Nanobody variants against EthD

Target, the ethyl tert-butyl ether degradation protein EthD from Cyanobacteriota: MMIKFVYCIRKRADLSDEEFHTYWREKHEAFIRTLTKTLRAKKYIQSHTINTPINAELVRGRGLDTPAYDGVTEIWWESMEDFLASVNSPEGMEAAQRYIAGRCKLC

Starting nanobody: QVQLQESGGGLVQPGGSLRLSCAASGSSISGAVMGWYRQAPGKQRELVAAISTGGTTLYADSVKGRFTISRDNAKNTVYLQMNSLKPEDTAVYYCTALDLLTFEYYWGQGTQVTVSS

Co-folded model of the target and the binder:
Amino acid sequence: MMIKFVYCIRKRADLSDEEFHTYWREKHEAFIRTLTKTLRAKKYIQSHTINTPINAELVRGRGLDTPAYDGVTEIWWESMEDFLASVNSPEGMEAAQRYIAGRCKLC
Amino acid sequence: QVQLQESGGGLVQPGGSLRLSCAASGSSISGAVMGWYRQAPGKQRELVAAISTGGTTLYADSVKGRFTISRDNAKNTVYLQMNSLKPEDTAVYYCTALDLLTFEYYWGQGTQVTVSS
Repeated sequence: MMIKFVYCIRKRADLSDEEFHTYWREKHEAFIRTLTKTLRAKKYIQSHTINTPINAELVRGRGLDTPAYDGVTEIWWESMEDFLASVNSPEGMEAAQRYIAGRCKLC
Repeated sequence: QVQLQESGGGLVQPGGSLRLSCAASGSSISGAVMGWYRQAPGKQRELVAAISTGGTTLYADSVKGRFTISRDNAKNTVYLQMNSLKPEDTAVYYCTALDLLTFEYYWGQGTQVTVSS
């Protein structure tokens, strides 16, 4: 059964929006190649929050005590077994440390 | 972050059983893929078993049917039940955690398992 991971993202407070998105974009191709080839992800979607006053209204209207996230990342694997095999392979562990964990430092 | 401490290793005769435990501290394991690796002298470290956050398991072919990985998130602990032990199972066994939020890997210090007549 295909699985999807959903990550709600908040950028680090010491980064401007432009700095965050510029860094993300510059490493994009290597990150996607790592996910799809080495870690065998089937699909990747990155959604970025639109900066608009409506965000605050939605948070208030729903009674939430935190602001909107800066983005949502969705990643699919063919199965949980494929995911486990990928992240526990020597090449998958090296690639995750080199390309994936680095992106998490922006958050 | 998370610290992992293995226990339960020792000397056992062929055909015997051992249960390894891995106690985690610093963070909950509920959001982590947990696993056991082993390394025998002169060999590369190899995956023995892994378990997802939801309980899906993966085993090395060499241990299927003999070893069982399990997790108890309430006790923040993962286990490896090793049955029908063979001399080739002799190795240092390492507990691992992959934090799915950060994709960082954490390793314990290891516990020695020796299977010998």

The site centers on target helical residues Met80 to Ile100, beside strand residues Phe5 and Tyr7. The nanobody meets it with all three CDR loops and framework residues Tyr37 and Leu47. Numbering runs sequentially along each chain, without an antibody scheme.

All structures and binding effects here are computed estimates that only experiments could confirm. Each variant is built on and compared with the reference, the best design so far. Mutations are always in the binder.

1. Does Leu58→Trp/Leu101→Glu/Tyr105→His give better predicted affinity than the reference? Leu58 rests on target Leu84 and Ala85, and Leu101 grazes target Cys104. Tyr105 lies against target Val87, Met93 and Ala96, hydrogen-bonding to Val87's backbone. Prediction: no, much poorer affinity. No reliable pose emerges. Histidine may fall short of tyrosine's hydrogen bond, though any of the three mutations could be responsible.

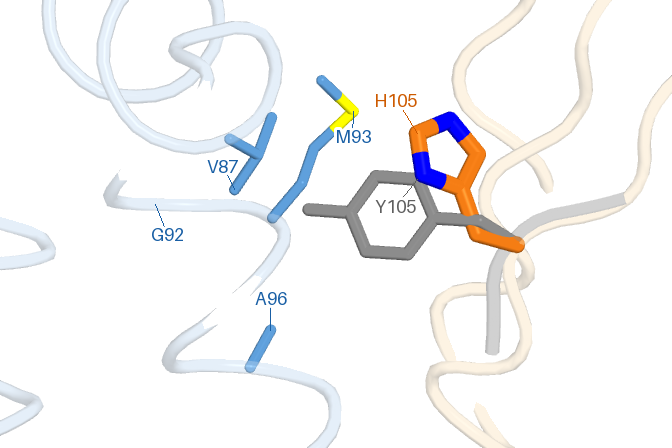
Tyr105→His laid onto the reference pose, old side chain gray and new orange, with target Val87, Gly92, Met93 and Ala96 in blue. The close-ups each come from a single predicted structure, whose polar contacts are dashed; the text counts only contacts that most of the models share.

2. Is modelled binding lower or higher after Leu98→Arg/Leu101→Ser/Glu104→Arg? Leu98 contacts target Val87, while Leu101 and Glu104 only brush target Cys104 and Ala101, respectively. Prediction: much lower. The complex cannot be placed with confidence. A charge beside nonpolar Val87 is one plausible cost.

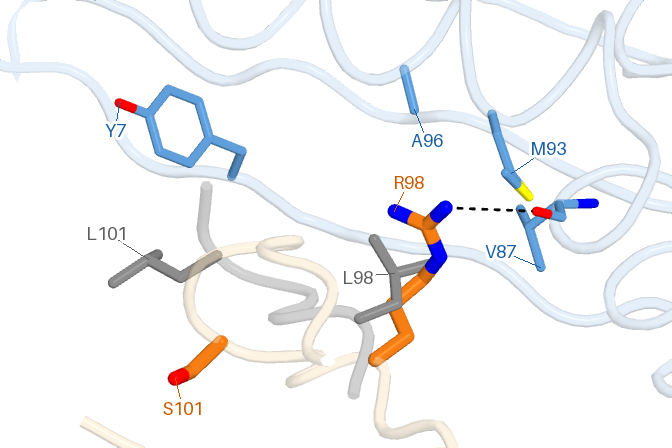
Leu98→Arg/Leu101→Ser with target Tyr7, Val87, Met93 and Ala96.

3. Is Ala50→Phe/Leu100→Phe a predicted upgrade? Ala50 just reaches target Asn88. Leu100 sits against target Phe5 and Phe83, its backbone hydrogen-bonded to target Tyr7. Prediction: no, a large downgrade. The binding geometry becomes uncertain, perhaps because one or both rings lack room.

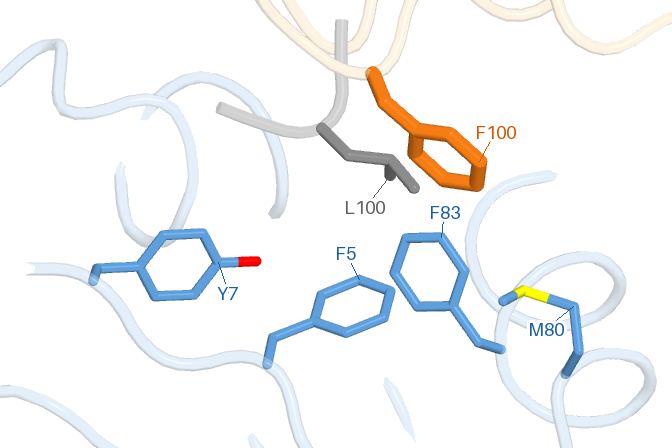
Leu100→Phe with target Phe5, Tyr7, Met80 and Phe83.

4. Briefly: Val33→Ile/Ile51→Glu/Leu100→Ile and predicted binding? Val33 touches target Leu84, Ile51 has no lasting target contact, and Leu100 meets target Phe5, Tyr7 and Phe83. Prediction: impairs it. Ile33 adds target Phe83, and binder Glu104 hydrogen-bonds to the backbone of target Gly102. Ile100 loses Phe5 but keeps its other partners. Position 51 usually faces a nanobody's core, so charge there may unsettle CDR2.

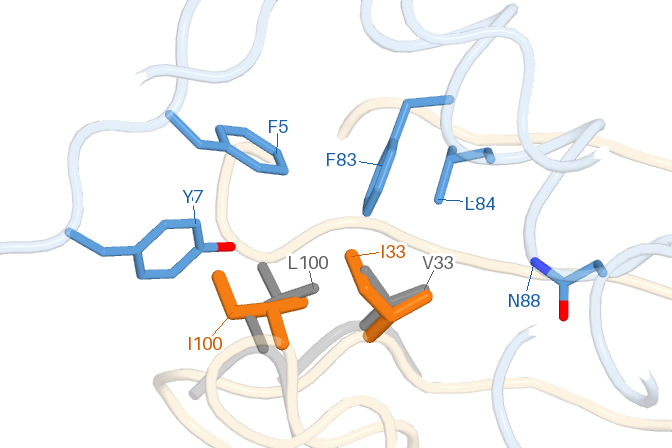
Leu100→Ile/Val33→Ile with target Phe5, Tyr7, Phe83, Leu84 and Asn88.

5. Does Ser52→Phe/Phe103→Glu leave modelled binding intact? Ser52 adjoins target Met80 and Leu84, and Phe103 nestles against target Phe83 and Ile100. Prediction: no, it impairs binding severely. No dependable pose results. Burying a carboxylate among hydrophobic side chains is probably costly, and Phe52 may also crowd the helix.

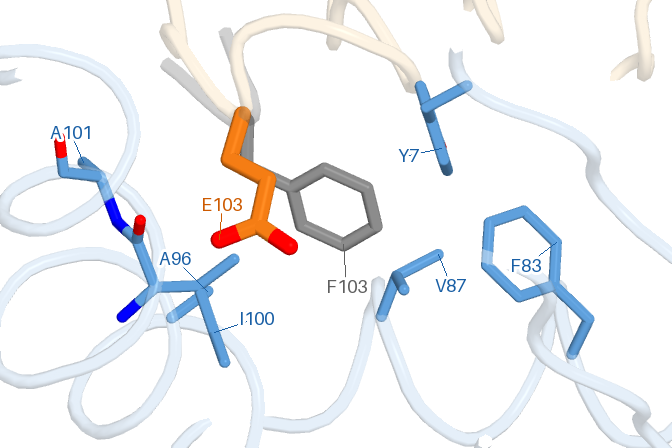
Phe103→Glu laid onto the reference pose, with target Tyr7, Phe83, Val87, Ala96, Ile100 and Ala101.

6. Does Thr102→Ser/Phe103→Arg bring better predicted affinity? Thr102 skims target Ala101 and Cys104, while Phe103 engages target Phe83 and Ile100. Prediction: no, much poorer affinity. The binder's placement is unresolved. Since Thr102 makes so little contact, charge at 103 is the likelier cause.

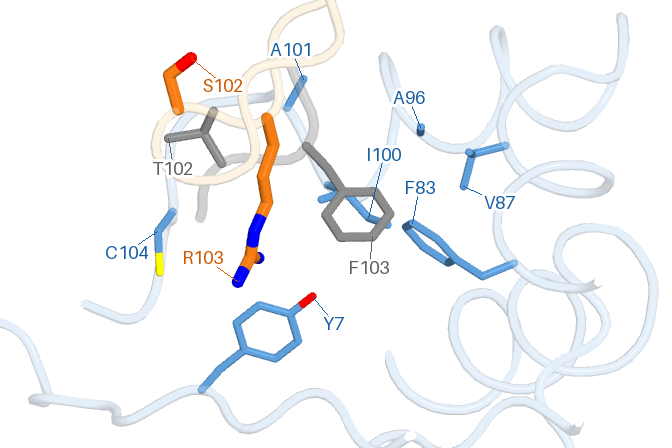
Phe103→Arg/Thr102→Ser with target Tyr7, Phe83, Val87, Ala96, Ile100, Ala101 and Cys104.

7. Is computed binding lower or higher after Val33→Ile/Thr56→Ser/Leu101→Ser? Val33 meets target Leu84, Thr56 covers target Met80, Glu81 and Leu84, and Leu101 grazes target Cys104. Prediction: lower. Ile33 gains target Phe83 while binder Phe103 loses it. Ser56 only brushes Met80 and Leu84, and Ser101 has no stable contact. Thinner packing may outweigh the one gain.

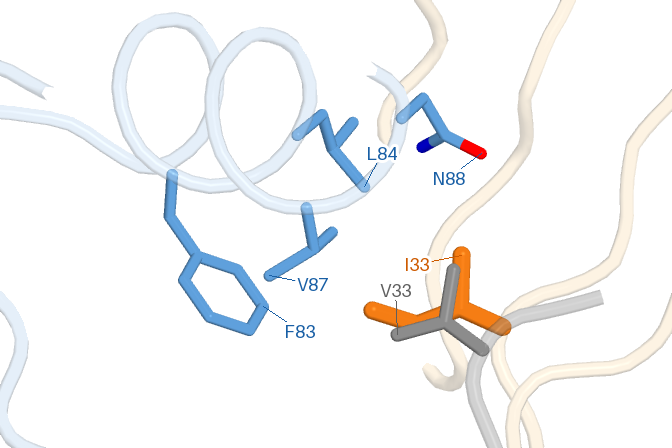
Val33→Ile with target Phe83, Leu84, Val87 and Asn88.

8. Is Leu58→Thr/Leu101→Gly an upgrade in the model? Leu58 covers target Leu84 and Ala85, and Leu101 lightly touches target Cys104. Prediction: no, a large downgrade. No convincing complex forms. Threonine offers the helix less nonpolar surface, and glycine may loosen CDR3.

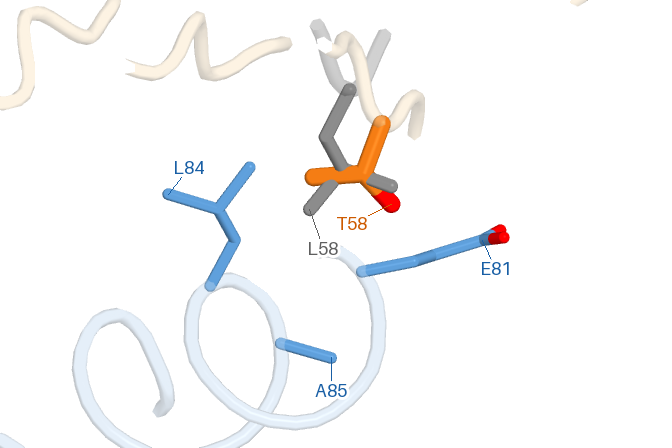
Leu58→Thr with target Glu81, Leu84 and Ala85.

9. Briefly: Thr56→Ser/Leu101→Ser/Glu104→Arg and expected binding? Thr56 spans target Met80, Glu81 and Leu84, while Leu101 and Glu104 make glancing contacts with target Cys104 and Ala101. Prediction: impairs it. Ser56 keeps only Met80, Ser101 lacks a steady partner, and Arg104 still skims Ala101. Losing threonine's methyl group may account for part of the decline.

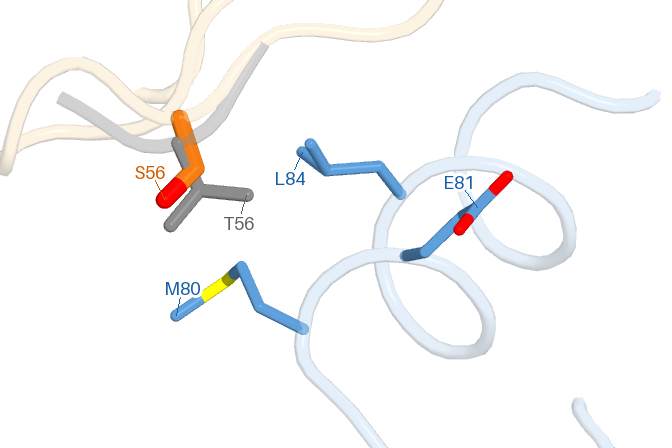
Thr56→Ser with target Met80, Glu81 and Leu84.

10. Does Ile51→Thr/Ser52→Ile/Phe103→Trp leave predicted binding intact? Ile51 has no regular target partner, Ser52 meets target Met80 and Leu84, and Phe103 meets target Phe83 and Ile100. Prediction: yes, and it improves it. Trp103 keeps both partners, adds target Trp77, Val87 and Ala96, and hydrogen-bonds to target Tyr7. The indole plausibly fills this hydrophobic pocket better while supplying a polar NH. Ile52 offers Met80 and Leu84 a nonpolar surface and may share the credit, while Thr51 stays clear of the target. All three mutations enter the reference.

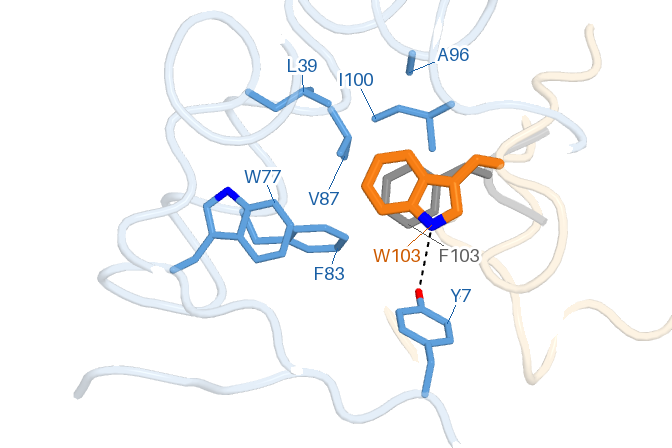
Phe103→Trp with target Tyr7, Leu39, Trp77, Phe83, Val87, Ala96 and Ile100.

11. Does Thr56→Ser/Leu98→Val give better modelled affinity than this new reference? Thr56 now rests on target Met80 and Leu84, and Leu98 on target Val87. Prediction: no, poorer affinity. Ser56 loses Leu84, Val98 loses Val87, and binder Tyr105 loses a contact with target Gln97. Both replacements seem too small to preserve the packing.

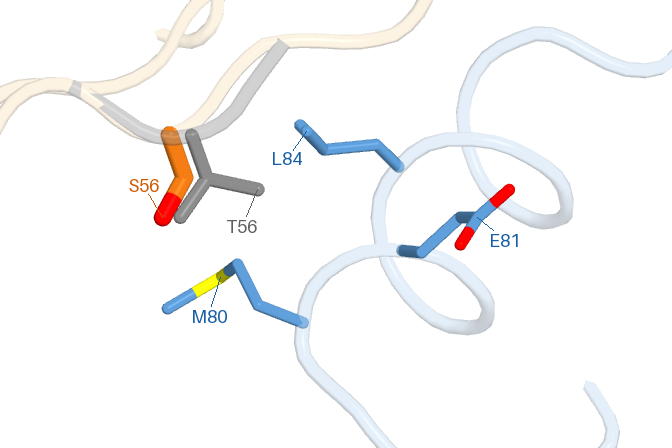
Thr56→Ser with target Met80, Glu81 and Leu84.

12. Is predicted binding lower or higher after Leu100→Ser/Tyr105→Lys? Leu100 touches target Phe83 and bonds through its backbone to target Tyr7. Tyr105 hydrogen-bonds to target Val87's backbone and lies along target Met93, Ala96 and Gln97. Prediction: much lower. No trustworthy pose is found. Serine and lysine probably cannot replace the nonpolar surfaces of leucine and an aromatic ring.

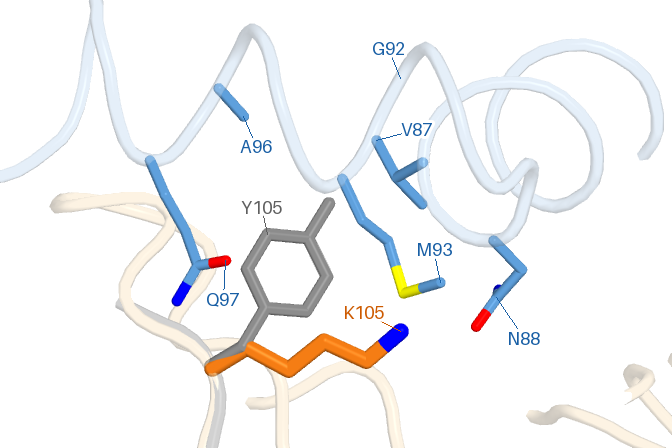
Tyr105→Lys laid onto the reference pose, with target Val87, Asn88, Gly92, Met93, Ala96 and Gln97.

13. Is Ile52→Asn/Trp103→Phe a computed upgrade? Ile52 contacts target Met80 and Leu84. Trp103 hydrogen-bonds to target Tyr7 amid target Trp77, Phe83, Val87, Ala96 and Ile100. Prediction: no, a large downgrade. Asn52 retains only Met80, and Phe103 only Phe83 and Ile100. The smaller ring, which lacks an NH, and the polar amide may both contribute.

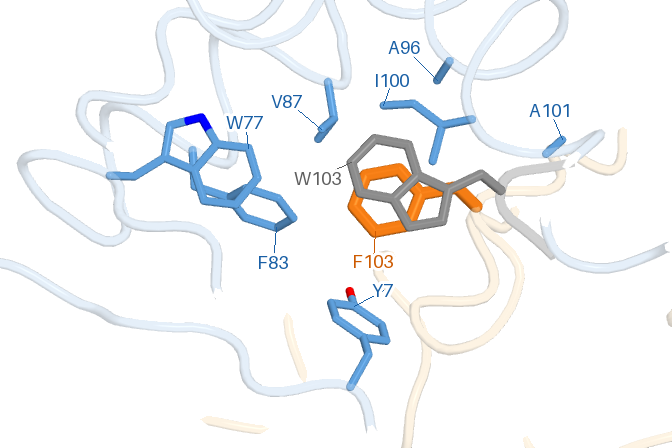
Trp103→Phe with target Tyr7, Trp77, Phe83, Val87, Ala96, Ile100 and Ala101.

14. Briefly: Val33→Ser/Trp103→Leu and modelled binding? Val33 leans on target Leu84, and Trp103 occupies the pocket by target Tyr7 and Trp77. Prediction: impairs it greatly. Ser33 merely grazes target Leu84 and Asn88. Leu103 holds only target Ile100, although binder Ile52 picks up target Phe83. Hydrophobicity alone appears insufficient at 103, though Ser33 may cost something too.

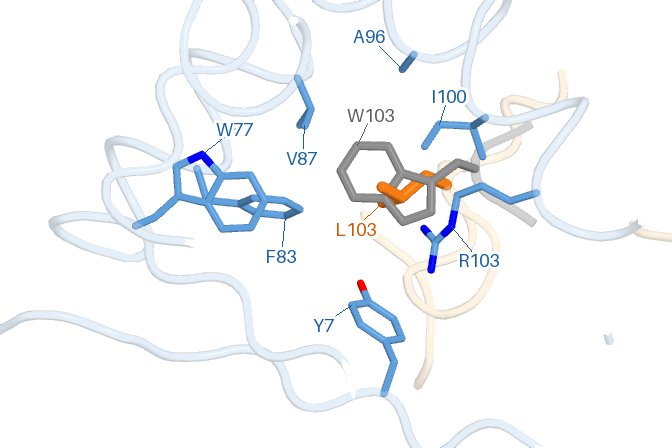
Trp103→Leu with target Tyr7, Trp77, Phe83, Val87, Ala96, Ile100 and Arg103.

15. Does Leu98→Phe/Leu101→Thr leave expected binding intact? Leu98 touches target Val87, and Leu101 skims target Cys104. Prediction: yes, and it improves it. Phe98 keeps Val87, and Thr101 brushes target Tyr7. Binder Trp103 trades target Phe83 and Val87 for Leu35 and Leu39, while binder Ile52 gains Phe83. The pair may reseat CDR3 more snugly, but neither mutation can be credited alone. Both join the reference.

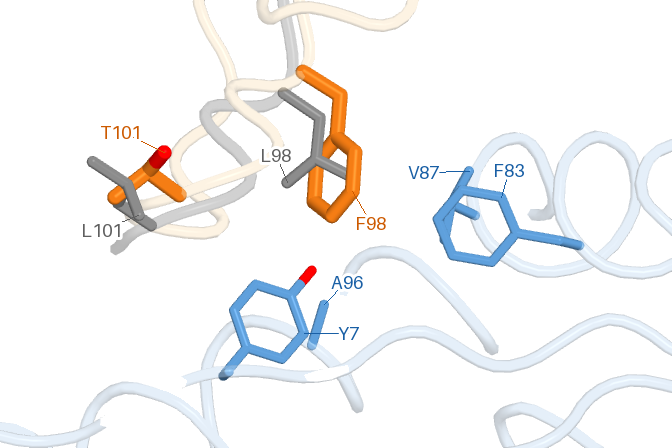
Leu98→Phe/Leu101→Thr with target Tyr7, Phe83, Val87 and Ala96.

16. Does Val33→Asn/Thr56→Asp/Leu100→Ser yield better predicted affinity? Val33 meets target Leu84, Thr56 meets target Met80, Glu81 and Leu84, and Leu100 meets target Tyr7 and Phe83. Prediction: no, much poorer affinity. Asn33 keeps Leu84, but Asp56 packs only against Met80 and brings negative charge near Glu81. Ser100 retains the backbone hydrogen bond to Tyr7, yet it and binder Ile52 both lose Phe83. Repulsion and lost packing probably combine.

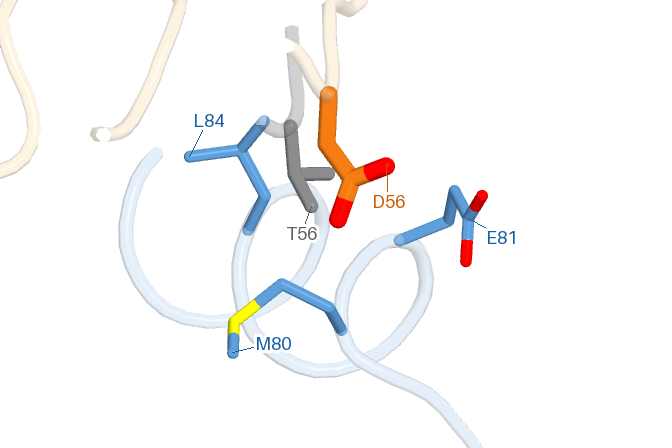
Thr56→Asp with target Met80, Glu81 and Leu84.

17. Is modelled binding lower or higher after Ala32→Tyr/Phe98→Arg/Trp103→Phe? Ala32 has no consistent target contact, and Phe98 rests on target Val87. Trp103 hydrogen-bonds to target Tyr7 among target Leu35, Leu39, Ile75, Trp77, Ala96 and Tyr99. Prediction: much lower. Tyr32 finds no partner, and Phe103 loses Tyr7, Ile75 and Ala96. Arg98 touches Val87 and Ala96 and hydrogen-bonds to the backbone of target Val87 and Gly92, while binder Tyr105 loses its bond to Val87. Arginine's new bonds apparently cannot offset these losses.

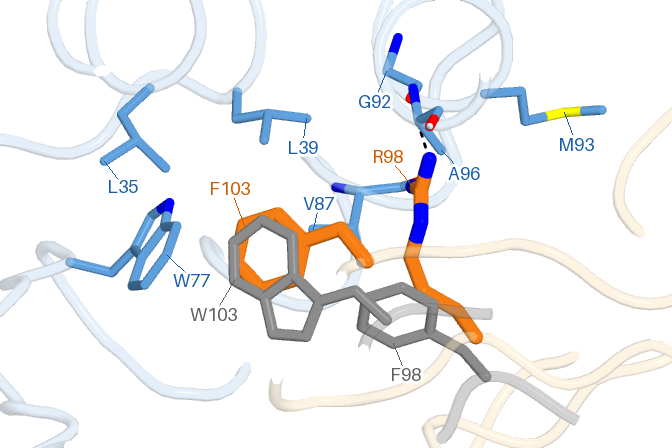
Trp103→Phe/Phe98→Arg with target Leu35, Leu39, Trp77, Val87, Gly92, Met93 and Ala96.

The best design overall is variant 15, carrying Ile51→Thr/Ser52→Ile/Leu98→Phe/Leu101→Thr/Phe103→Trp. It is predicted to bind better than the start, with a confidently modelled interface.

Final nanobody: QVQLQESGGGLVQPGGSLRLSCAASGSSISGAVMGWYRQAPGKQRELVAATITGGTTLYADSVKGRFTISRDNAKNTVYLQMNSLKPEDTAVYYCTAFDLTTWEYYWGQGTQVTVSS

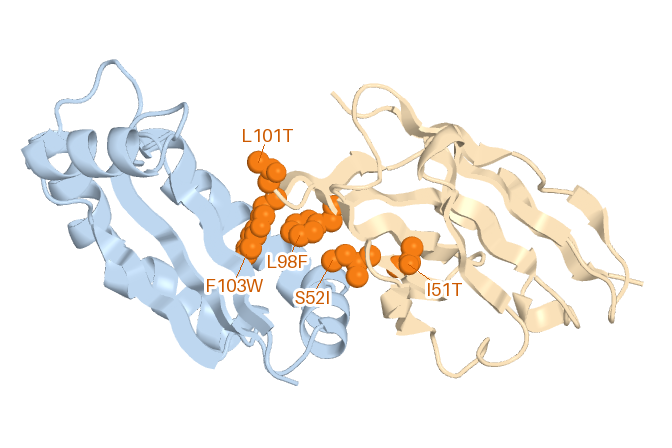
The whole final complex, target pale blue and binder pale orange, with side chains that differ from the start as orange spheres.

The predictions favor a largely hydrophobic binding face with a few well-placed hydrogen bonds, although every lesson comes from combined mutations. The clearest preference is tryptophan at binder position 103, filling the pocket around target Leu35, Leu39 and Trp77 and hydrogen-bonding to Tyr7.

Along the target's helix from Met80 to Val87, they favor nonpolar packing from binder Val33, Ile52, Leu58, Phe98 and Leu100, plus the methyl-bearing Thr56. Binder Tyr105 supplies a ring against target Met93 and Ala96 and a hydrogen bond to Val87's backbone. Framework Tyr37, Leu47 and Trp107 complete the contact around target Asn88 and Met93, but no variant tests them.

The predictions disfavor charge at binder positions 98, 103 and 105, an acid at 56 beside target Glu81, and smaller side chains at 56, 98, 100 and 103. Bulk needs room as well: variants with phenylalanine at 50, 52 or 100, or tryptophan at 58, all fare much worse in the models.